The target is the SIRV coat protein, with this sequence: MQTNVPKFTAVAEQVSAVLSQYGITGPNRAIYQGFGLKVARALNRLGGGPALVNMINGLKAYYISAFNANPTVLDAVTDIITGSPTGYVSGGSGHHHHHH

The starting binder is a nanobody, numbered sequentially along its chain, as is the target: QVQLVETGGGLVQAGGSLRLSCAASGRTSSIKIMAWFRQAPGTEREFVALISRNGSAGYADSVKGRFVISRDNDKNMAYLQMNSLKSEDTAIYYCGAIPDPSMDPDDLMDKIDYWGQGTQVTVSS

The predicted pose of the binder on its target:
């Protein structure tokens, strides 16, 4: 198992880049920085797999319900921190079903 | 301060439906979020669904499209309608409550201030 979870400063920089892309300004940035830190901590604790997916889904639901966070931004923050490109959804990419 | 009691669990065949209820009592006006979690033997408790006082709801990917959470703020009730049940849904289902959401939760489980005792759901073929 690799421990490539970004350090706190790397997480803050990754999240900030996403927020700038989406035009998020002012105090709402803190909501997404907090979310990003929690995703990074979950990744470090759980490593991956269904447990991580479930934790992230719960965190997204919590931030939407508690803070009216934008789901699209939460998804983008998740993707940059976990290293899962938004456009890559299959287990084999263009080589997909014949690789798996 | 807040007590939660889950009801409605039972044995149901795969493909069937079941509705869980969570009754809250005590200082319920402070409850902002009600949630359902579940735990199968040998696993950690996992998120299923949550709902805010204004009706905004969220779901785990594994139940999205099959389960519907709702709440009745006047009766201090939350409900989980479970449809198209699968054997993988077999678990003890727990109701949880969050009185005041935090900007910086370390873990979703750590932010549930009150838990019920749970209700067993068993899905058989």
């Amino acid at each position: 198992m690799q421990t490539n979870v970004p350090k706190f400063t790397a997480v803050a920089e990754q999240v900030s880049a996403v927020l700038s892309q989406y035009g998020i300004t002012g105090p709402n940035r803190a909501i997404y920085q907090g979310f990003g830190l929690k995703v990074a901590r979950a990744l470090n604790r759980l490593g991956g797999g269904p447990a991580l997916v479930n934790m992230i889904n719960g965190l997204k639901a919590y931030y939407i319900s508690a803070f009216n966070a934008n789901p699209t931004v939460l998804d983008a923050v998740t993707d940059i921190i976990t290293g899962s490109p938004t456009g890559y959804v299959s287990g084999g990419s263009g080589h997909h079903h014949h690789h798996h | 301060q807040v007590q939660l009691v889950e009801t409605g669990g039972g044995l149901v065949q795969a493909g069937g439906s079941l509705r869980l209820s969570c009754a809250a009592s005590g200082r319920t006006s402070s409850i902002k979020i009600m949630a359902w979690f579940r735990q199968a033997p040998g696993t950690e408790r996992e998120f299923v669904a949550l709902i805010s006082r204004n009706g905004s709801a969220g779901y785990a990917d594994s139940v999205k499209g099959r389960f519907v959470i709702s709440r009745d703020n006047d009766k201090n009730m939350a409900y989980l309608q479970m449809n198209s049940l699968k054997s993988e849904d077999t678990a003890i289902y727990y109701c949880g409550a969050i009185p005041d959401p935090s900007m910086d939760p370390d873990d979703l489980m750590d932010k549930i201030d009150y838990w019920g005792q749970g209700t067993q759901v068993t899905v058989s073929s």

All structures and binding effects described here were computed, and none was measured.

## Mutant 1: I98K, S102Q

Both substitutions fell in the binder's CDR3, where Ile98 packed against the target's Tyr62 and Ser102 made a backbone hydrogen bond to the same residue. The mutant's predicted affinity was lower than that of its parent, the starting design, which was kept. No reliable binding mode emerged. A charged lysine may be a poor substitute for isoleucine against an aromatic ring, though either substitution could have been responsible.

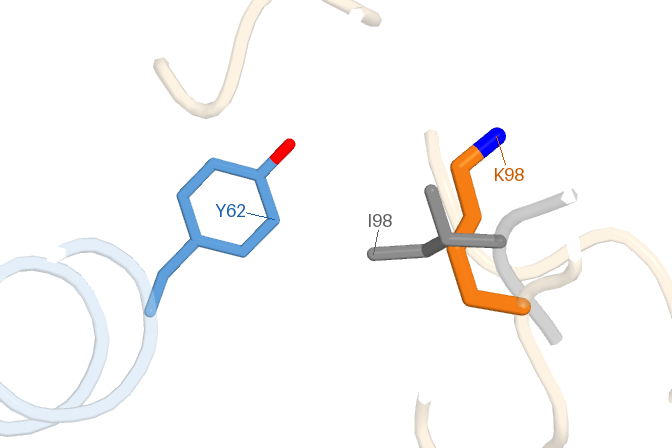
I98K beside the target's Tyr62, with the old side chain in gray, the new one in orange and the target in blue. Only one of the repeated predictions is pictured each time, with dashes for its possible hydrogen bonds; the description keeps to bonds found in a majority of the models.

## Mutant 2: Y59F, S102E, P105L, L108G

Tyr59 in CDR2 had no steady contact. In CDR3, Ser102 bonded to the target's Tyr62, Pro105 packed on its Tyr62 and Tyr63 and made a backbone hydrogen bond to its Lys38, and Leu108 lay against its Gly58 and Tyr62. Predicted binding was impaired, so the parent stayed. The complex could not be modelled with confidence. Removing the leucine side chain probably sacrificed hydrophobic packing, but that was only one of four substitutions.

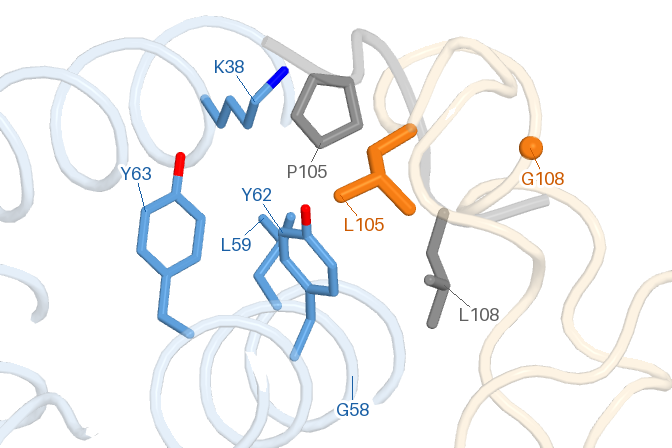
P105L and L108G with the target's Lys38, Gly58, Leu59, Tyr62 and Tyr63.

## Mutant 3: S102N, M103F

In CDR3, Ser102 bonded to the target's Tyr62, while Met103 packed on the target's Ile31 and Phe67 and made a backbone hydrogen bond to its Tyr63. On this prediction, the pair would make binding about the same, and the parent was retained. Neither new residue held a steady contact, and the binder's Pro105 came off the target's Tyr62. That these losses cost so little suggests this stretch of the loop was not the main anchor.

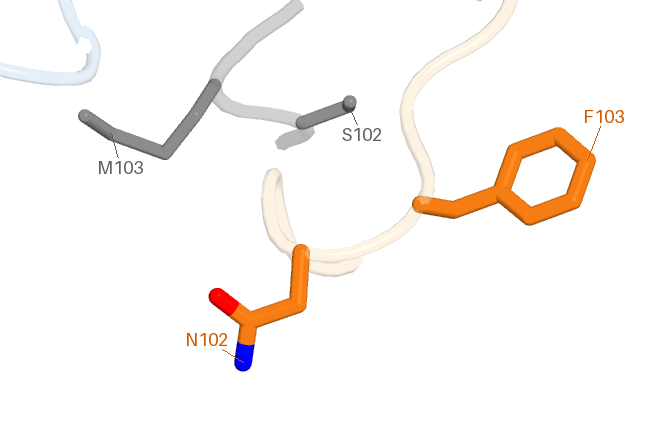
S102N and M103F with the parent laid onto the new pose, where no target residue is close enough to draw.

## Mutant 4: K111Y

Lys111, late in CDR3, had no steady contact with the target. What K111Y did in the model was reduce binding, and it was set aside. The mutant had no dependable pose, and since the lysine had no steady contact to lose, the contacts do not explain the result.

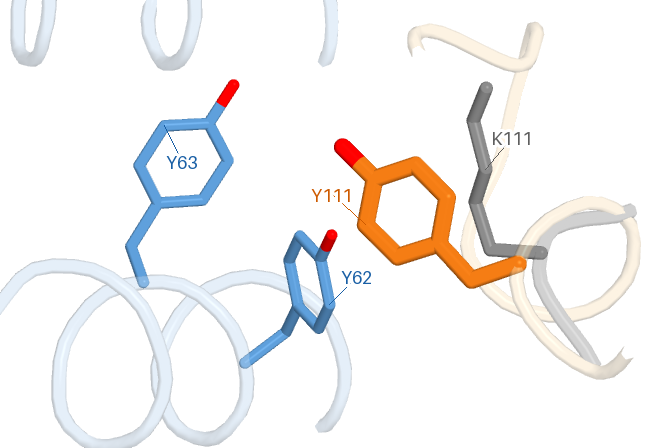
K111Y laid onto the parent's pose, with the target's Tyr62 and Tyr63.

## Mutant 5: G58V

The binder's Gly58, in CDR2, just grazed the target's Ala61. G58V was predicted to weaken binding, so the glycine stayed. No convincing complex was found. There may be too little room for a branched side chain so close to the target helix, or the binder's backbone may need glycine's flexibility here.

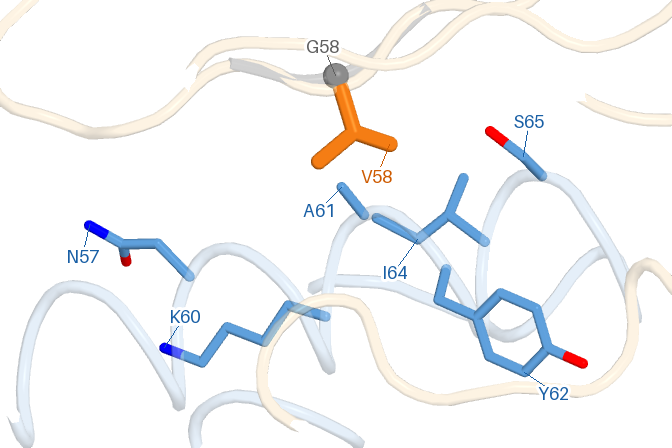
G58V laid onto the parent's pose, with the target's Asn57, Lys60, Ala61, Tyr62, Ile64 and Ser65.

## Mutant 6: L50T, G58D, S102R, D104G

In CDR2, Leu50 packed on the target's Ala61 and Tyr62, and Gly58 brushed that alanine. In CDR3, Ser102 bonded to the target's Tyr62 and Asp104 formed a salt bridge with its Lys38. The mutant's modelled grip was looser than the parent's, and it was dropped. Its placement was uncertain. Threonine offers less nonpolar surface than leucine, and aspartate again added bulk at binder position 58, but these possible causes cannot be separated from the others.

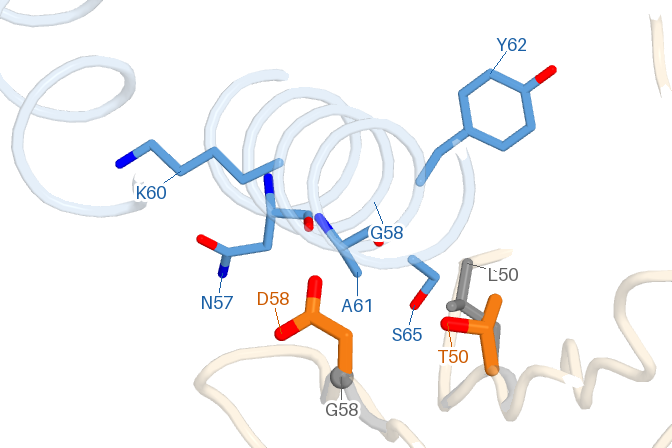
L50T and G58D laid onto the parent's pose, with the target's Asn57, Gly58, Lys60, Ala61, Tyr62 and Ser65.

## Mutant 7: S52D, S56D, D104L, L108M

Ser52 and Ser56 in CDR2 lightly touched the target's Ser65, and Ser56 also reached its Ile64. In CDR3, Asp104 paired with the target's Lys38 and Leu108 packed on its Gly58 and Tyr62. Affinity came out lower in the prediction, leaving the parent in place. No pose could be trusted. Two carboxylates beside an uncharged patch may have been costly to desolvate, though the CDR3 substitutions could also account for it.

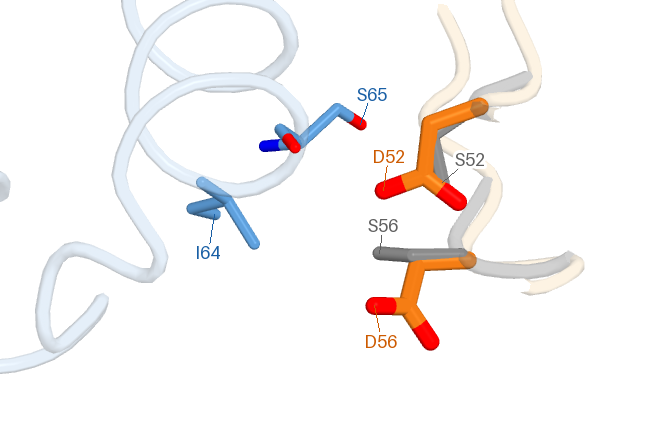
S52D and S56D laid onto the parent's pose, with the target's Ile64 and Ser65.

## Mutant 8: D107N

Asp107 in CDR3 formed a salt bridge with the target's Arg45 and packed on its Met55. Predicted binding improved, and this mutant became the parent. Asn107 kept the methionine contact but lost the salt bridge. The binder's Ile33 gained packing on the target's Ser65, while its Asp104 and Pro105 let go of the target's Lys38 and Tyr62, respectively. A neutral amide may sit more comfortably against methionine than a charge does, and exposed salt bridges often contribute little.

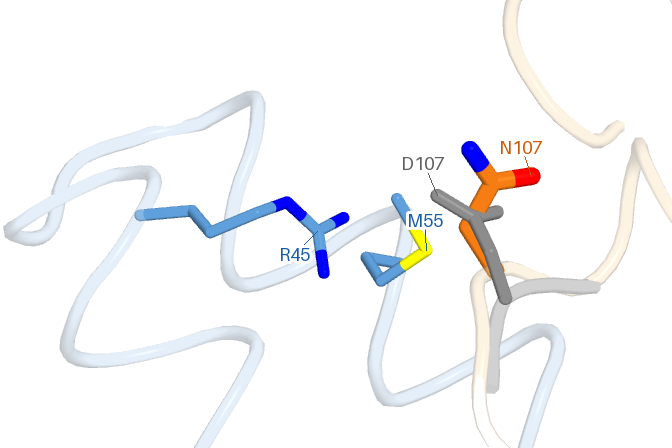
D107N with the target's Arg45 and Met55.

## Mutant 9: L50I, S56N, D104Q, K111L

In CDR2, Leu50 packed on the target's Ala61 and Tyr62, and Ser56 skimmed its Ile64 and Ser65. In CDR3, Asp104 now only grazed the target's Lys38, while Lys111 lay near that like charge and packed on the target's Tyr62. On this prediction, the four would make binding weaker, so none was kept. Ile50 and Leu111 preserved the packing, and Asn56 and Gln104 remained marginal. Contacts so similar give no clear reason for the decline.

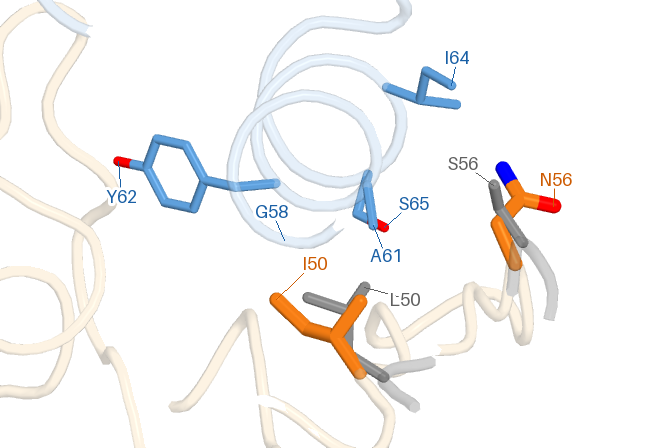
L50I and S56N with the target's Gly58, Ala61, Tyr62, Ile64 and Ser65.

## Mutant 10: L108Q

Leu108 in CDR3 rested on the target's Gly58 and Tyr62. This substitution sharply reduced predicted binding and was discarded. The model no longer settled on a pose. A helical glycine beside a tyrosine leaves a shallow nonpolar hollow, where glutamine would probably bury its amide without hydrogen-bonding partners.

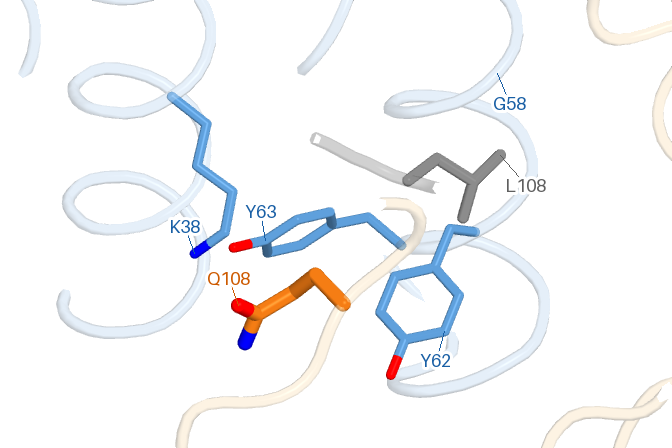
L108Q laid onto the parent's pose, with the target's Lys38, Gly58, Tyr62 and Tyr63.

## Mutant 11: K111Y

This CDR3 substitution now came on the Asn107 background, where Lys111 packed on the target's Tyr62 and sat close to its Lys38. It was predicted to weaken binding greatly, and the parent stood. Again there was no reliable pose. Removing a like charge was apparently not enough, and this version of the loop may have been unable to accommodate the ring.

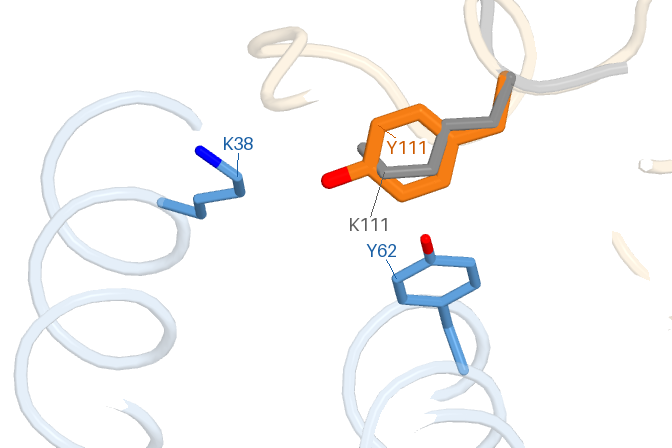
K111Y with the target's Lys38 and Tyr62.

## Mutant 12: S56P

Ser56 in CDR2 made only glancing contact with the target's Ile64 and Ser65. The mutant's computed grip was about as tight as before, so the parent was unchanged. Pro56 packed on the target's Ile64 and made a backbone hydrogen bond to its Ser65. The binder's Asp104 also regained the target's Lys38, and its Pro105 returned to the target's Tyr62. The position seemed tolerant, but the added contacts brought no evident benefit.

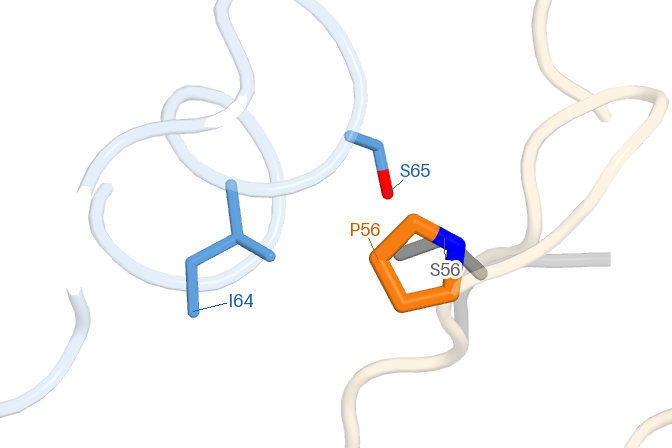
S56P with the target's Ile64 and Ser65.

## Mutant 13: L50V, S56L, P105Y, L108F

In CDR2, Leu50 packed on the target's Ala61 and Tyr62, and Ser56 brushed its Ile64 and Ser65. In CDR3, Pro105 grazed the target's Lys38, and Leu108 covered its Gly58 and Tyr62. Predicted affinity was far lower than the parent's, and the mutant was dropped. No credible complex formed in the model. Shrinking one leucine and enlarging the other may have spoiled the fit around the target's Tyr62, although neither substitution was tested alone.

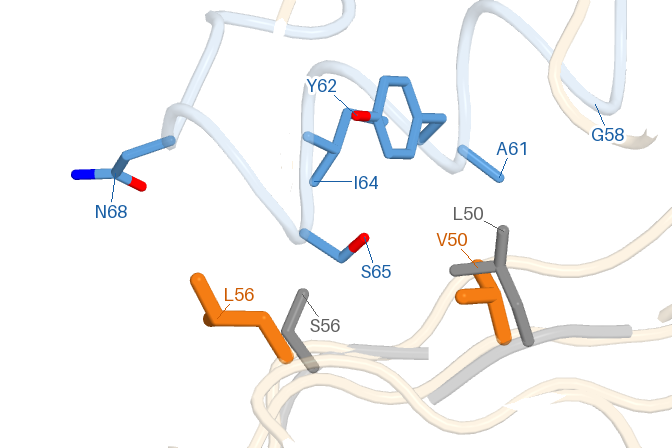
L50V and S56L with the target's Gly58, Ala61, Tyr62, Ile64, Ser65 and Asn68.

## Mutant 14: L50M, S56A, P101G, S102F

Leu50 and Ser56 in CDR2 again met the target at Ala61 and Tyr62, and at Ile64 and Ser65, respectively. In CDR3, Pro101 lightly touched the target's Tyr62, Ala66 and Phe67, and Ser102 grazed its Tyr62. Modelled binding was severely impaired, so the parent remained. The pose was undefined. Exchanging proline for glycine could have loosened CDR3, and methionine may have fitted less snugly than leucine, but the cause was unresolved.

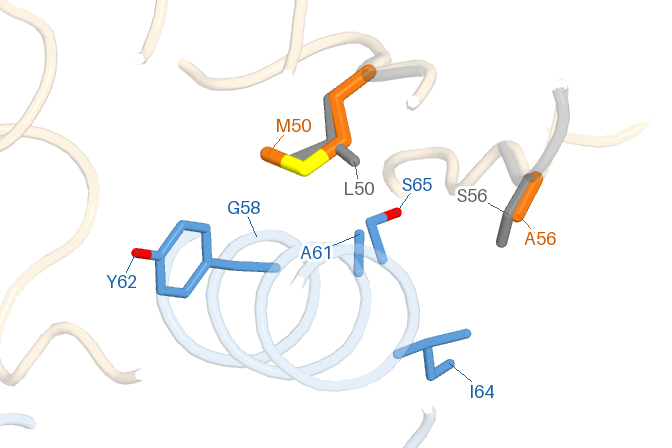
L50M and S56A laid onto the parent's pose, with the target's Gly58, Ala61, Tyr62, Ile64 and Ser65.

## Mutant 15: S56K, P101Y, P105Y, K111Y

Ser56 in CDR2 skimmed the target's Ile64 and Ser65. In CDR3, Pro101 brushed the target's Tyr62, Ala66 and Phe67, Pro105 grazed its Lys38, and Lys111 packed on its Tyr62 near that same lysine. On this prediction, the set would make binding much stronger, and it became the parent.

Lys56 made a backbone hydrogen bond to the target's Ser65 and a hydrogen bond to its Asn68. Tyr111 packed on the target's Tyr62 with no like charge to repel, while Tyr101 had no steady contact and Tyr105 only a faint one. The binder's Asp61 gained packing on the target's Asn57, and its Asp104 paired again with the target's Lys38. Since K111Y alone had twice lowered predicted binding, replacing the two prolines may have let the loop accept it, though no single substitution can be credited.

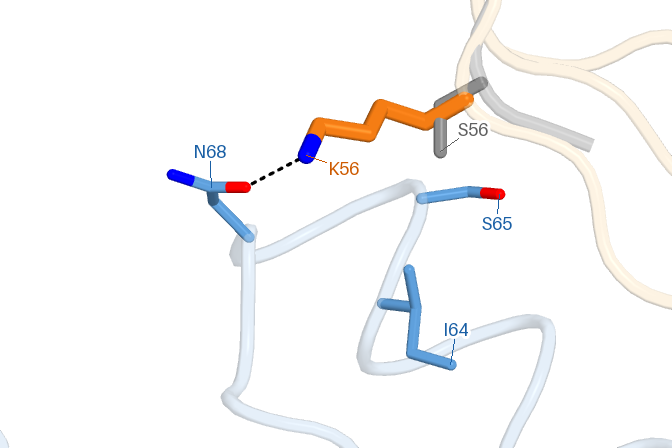
S56K with the target's Ile64, Ser65 and Asn68.

## Mutant 16: K56Q, D104N, D106E, Y111V

Lys56 in CDR2 bonded to the target's Ser65 and Asn68. In CDR3, Asp104 and Asp106 formed salt bridges with the target's Lys38 and Arg41, respectively, and Tyr111 packed on its Tyr62. Together the substitutions greatly reduced computed binding and were not kept. Glu106 preserved its salt bridge, but Gln56 and Asn104 made only light contact and Val111 had no steady partner. The binder's Asp61 also lost its packing on the target's Asn57. These combined losses probably outweighed a new backbone hydrogen bond from the binder's Tyr105 to the target's Lys38.

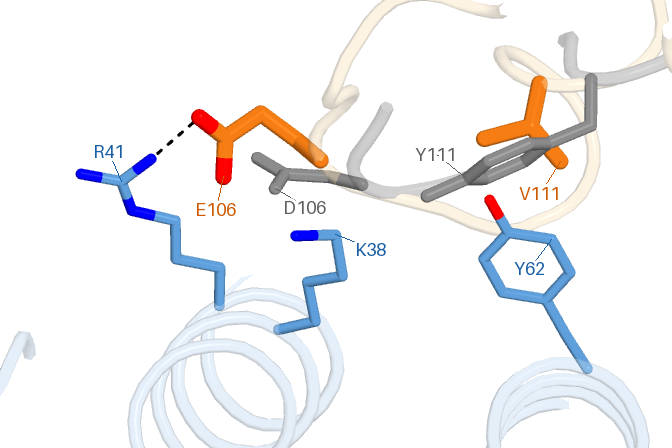
D106E and Y111V with the target's Lys38, Arg41 and Tyr62.

## Mutant 17: Y59Q, P99V

Tyr59 in CDR2 just reached the target's Asn57 and Ala61, and Pro99 in CDR3 had no steady contact. The pair was predicted to strengthen binding and was carried forward. Neither new residue engaged the target steadily, but the binder's Tyr101 now packed on the target's Ala66 and Phe67, and its Ser102 regained the backbone hydrogen bond to the target's Tyr62. In exchange, the binder's Lys32, Ser52 and Asp104 lost contacts with the target's Ala66, Ser65 and Lys38, respectively. The effect was presumably indirect, perhaps because CDR3 could settle differently without Pro99.

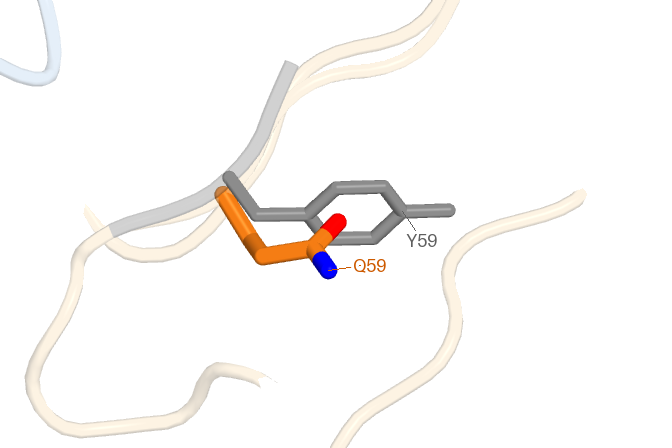
Y59Q, with no target residue close enough to draw.

## Mutant 18: Q59Y, D100R, L108I, I112F

Gln59 in CDR2 and Ile112 in CDR3 had no steady contacts. Also in CDR3, Asp100 grazed the target's Tyr62 and Leu108 packed on its Gly58 and Tyr62. The mutant's predicted grip was tighter than before, and all four substitutions were kept. Ile108 held both of leucine's contacts and added the target's Met55 and Leu59. The restored Tyr59 lightly touched the target's Asn57, while Arg100 and Phe112 had no steady partners. Fuller packing in the nonpolar hollow is a plausible explanation, though L108I was never tested alone.

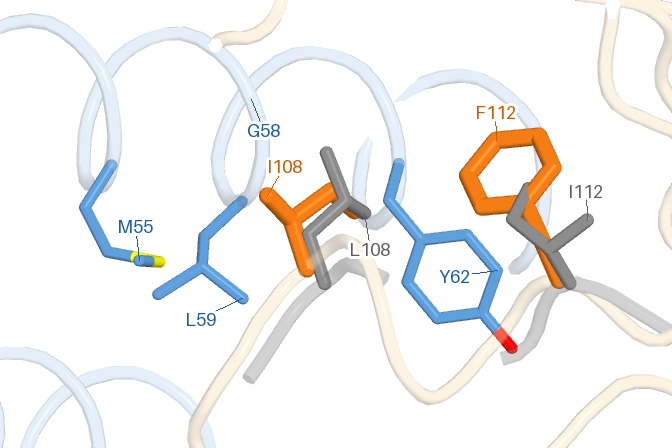
L108I and I112F with the target's Met55, Gly58, Leu59 and Tyr62.

## The resulting design

Mutant 18 was the best overall, with a confidently modelled interface and far stronger predicted binding than the starting design. It carried S56K, P99V, D100R, P101Y, P105Y, D107N, L108I, K111Y and I112F.

Its sequence was: QVQLVETGGGLVQAGGSLRLSCAASGRTSSIKIMAWFRQAPGTEREFVALISRNGKAGYADSVKGRFVISRDNDKNMAYLQMNSLKSEDTAIYYCGAIVRYSMDYDNIMDYFDYWGQGTQVTVSS

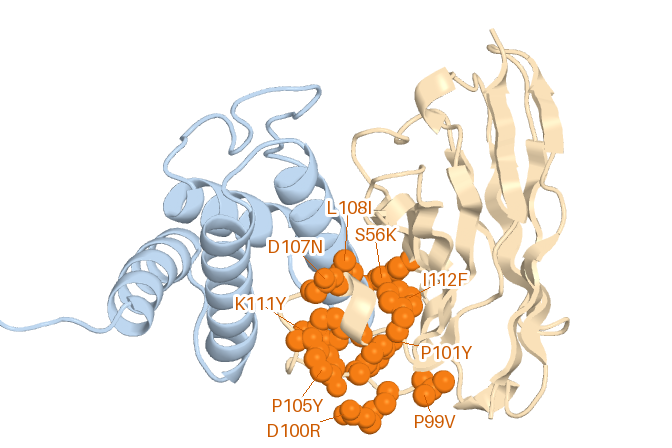
The whole final complex, with the target in pale blue, the binder in pale orange and side chains that differ from the start as orange spheres.

## What the target wants

The predictions favor a binder that surrounds the target's Tyr62 with nonpolar and aromatic side chains, here Ile33, Leu50, Ile98, Tyr101, Ile108 and Tyr111. Binder position 108 suited leucine or isoleucine, the latter also reaching the target's Met55 and Leu59. The framework's Phe47 lay along the same helix, and the binder's Tyr101 and Met103 covered the target's Phe67.

Around that core, the favored binder had a neutral Asn107 against the target's Met55, an acidic residue at 106 facing the target's Arg41, and Lys56 reaching the target's Asn68. Salt bridges to the target's Lys38 and Arg45 appeared dispensable.

The predictions argue against a polar side chain at binder position 108 and added bulk at the binder's Gly58. Every mutant that replaced the binder's Leu50 also fared worse, though always alongside other substitutions. Tyrosine at binder position 111 was disfavored on its own and was carried forward only together with S56K, P101Y and P105Y, so it should be judged in the context of its loop.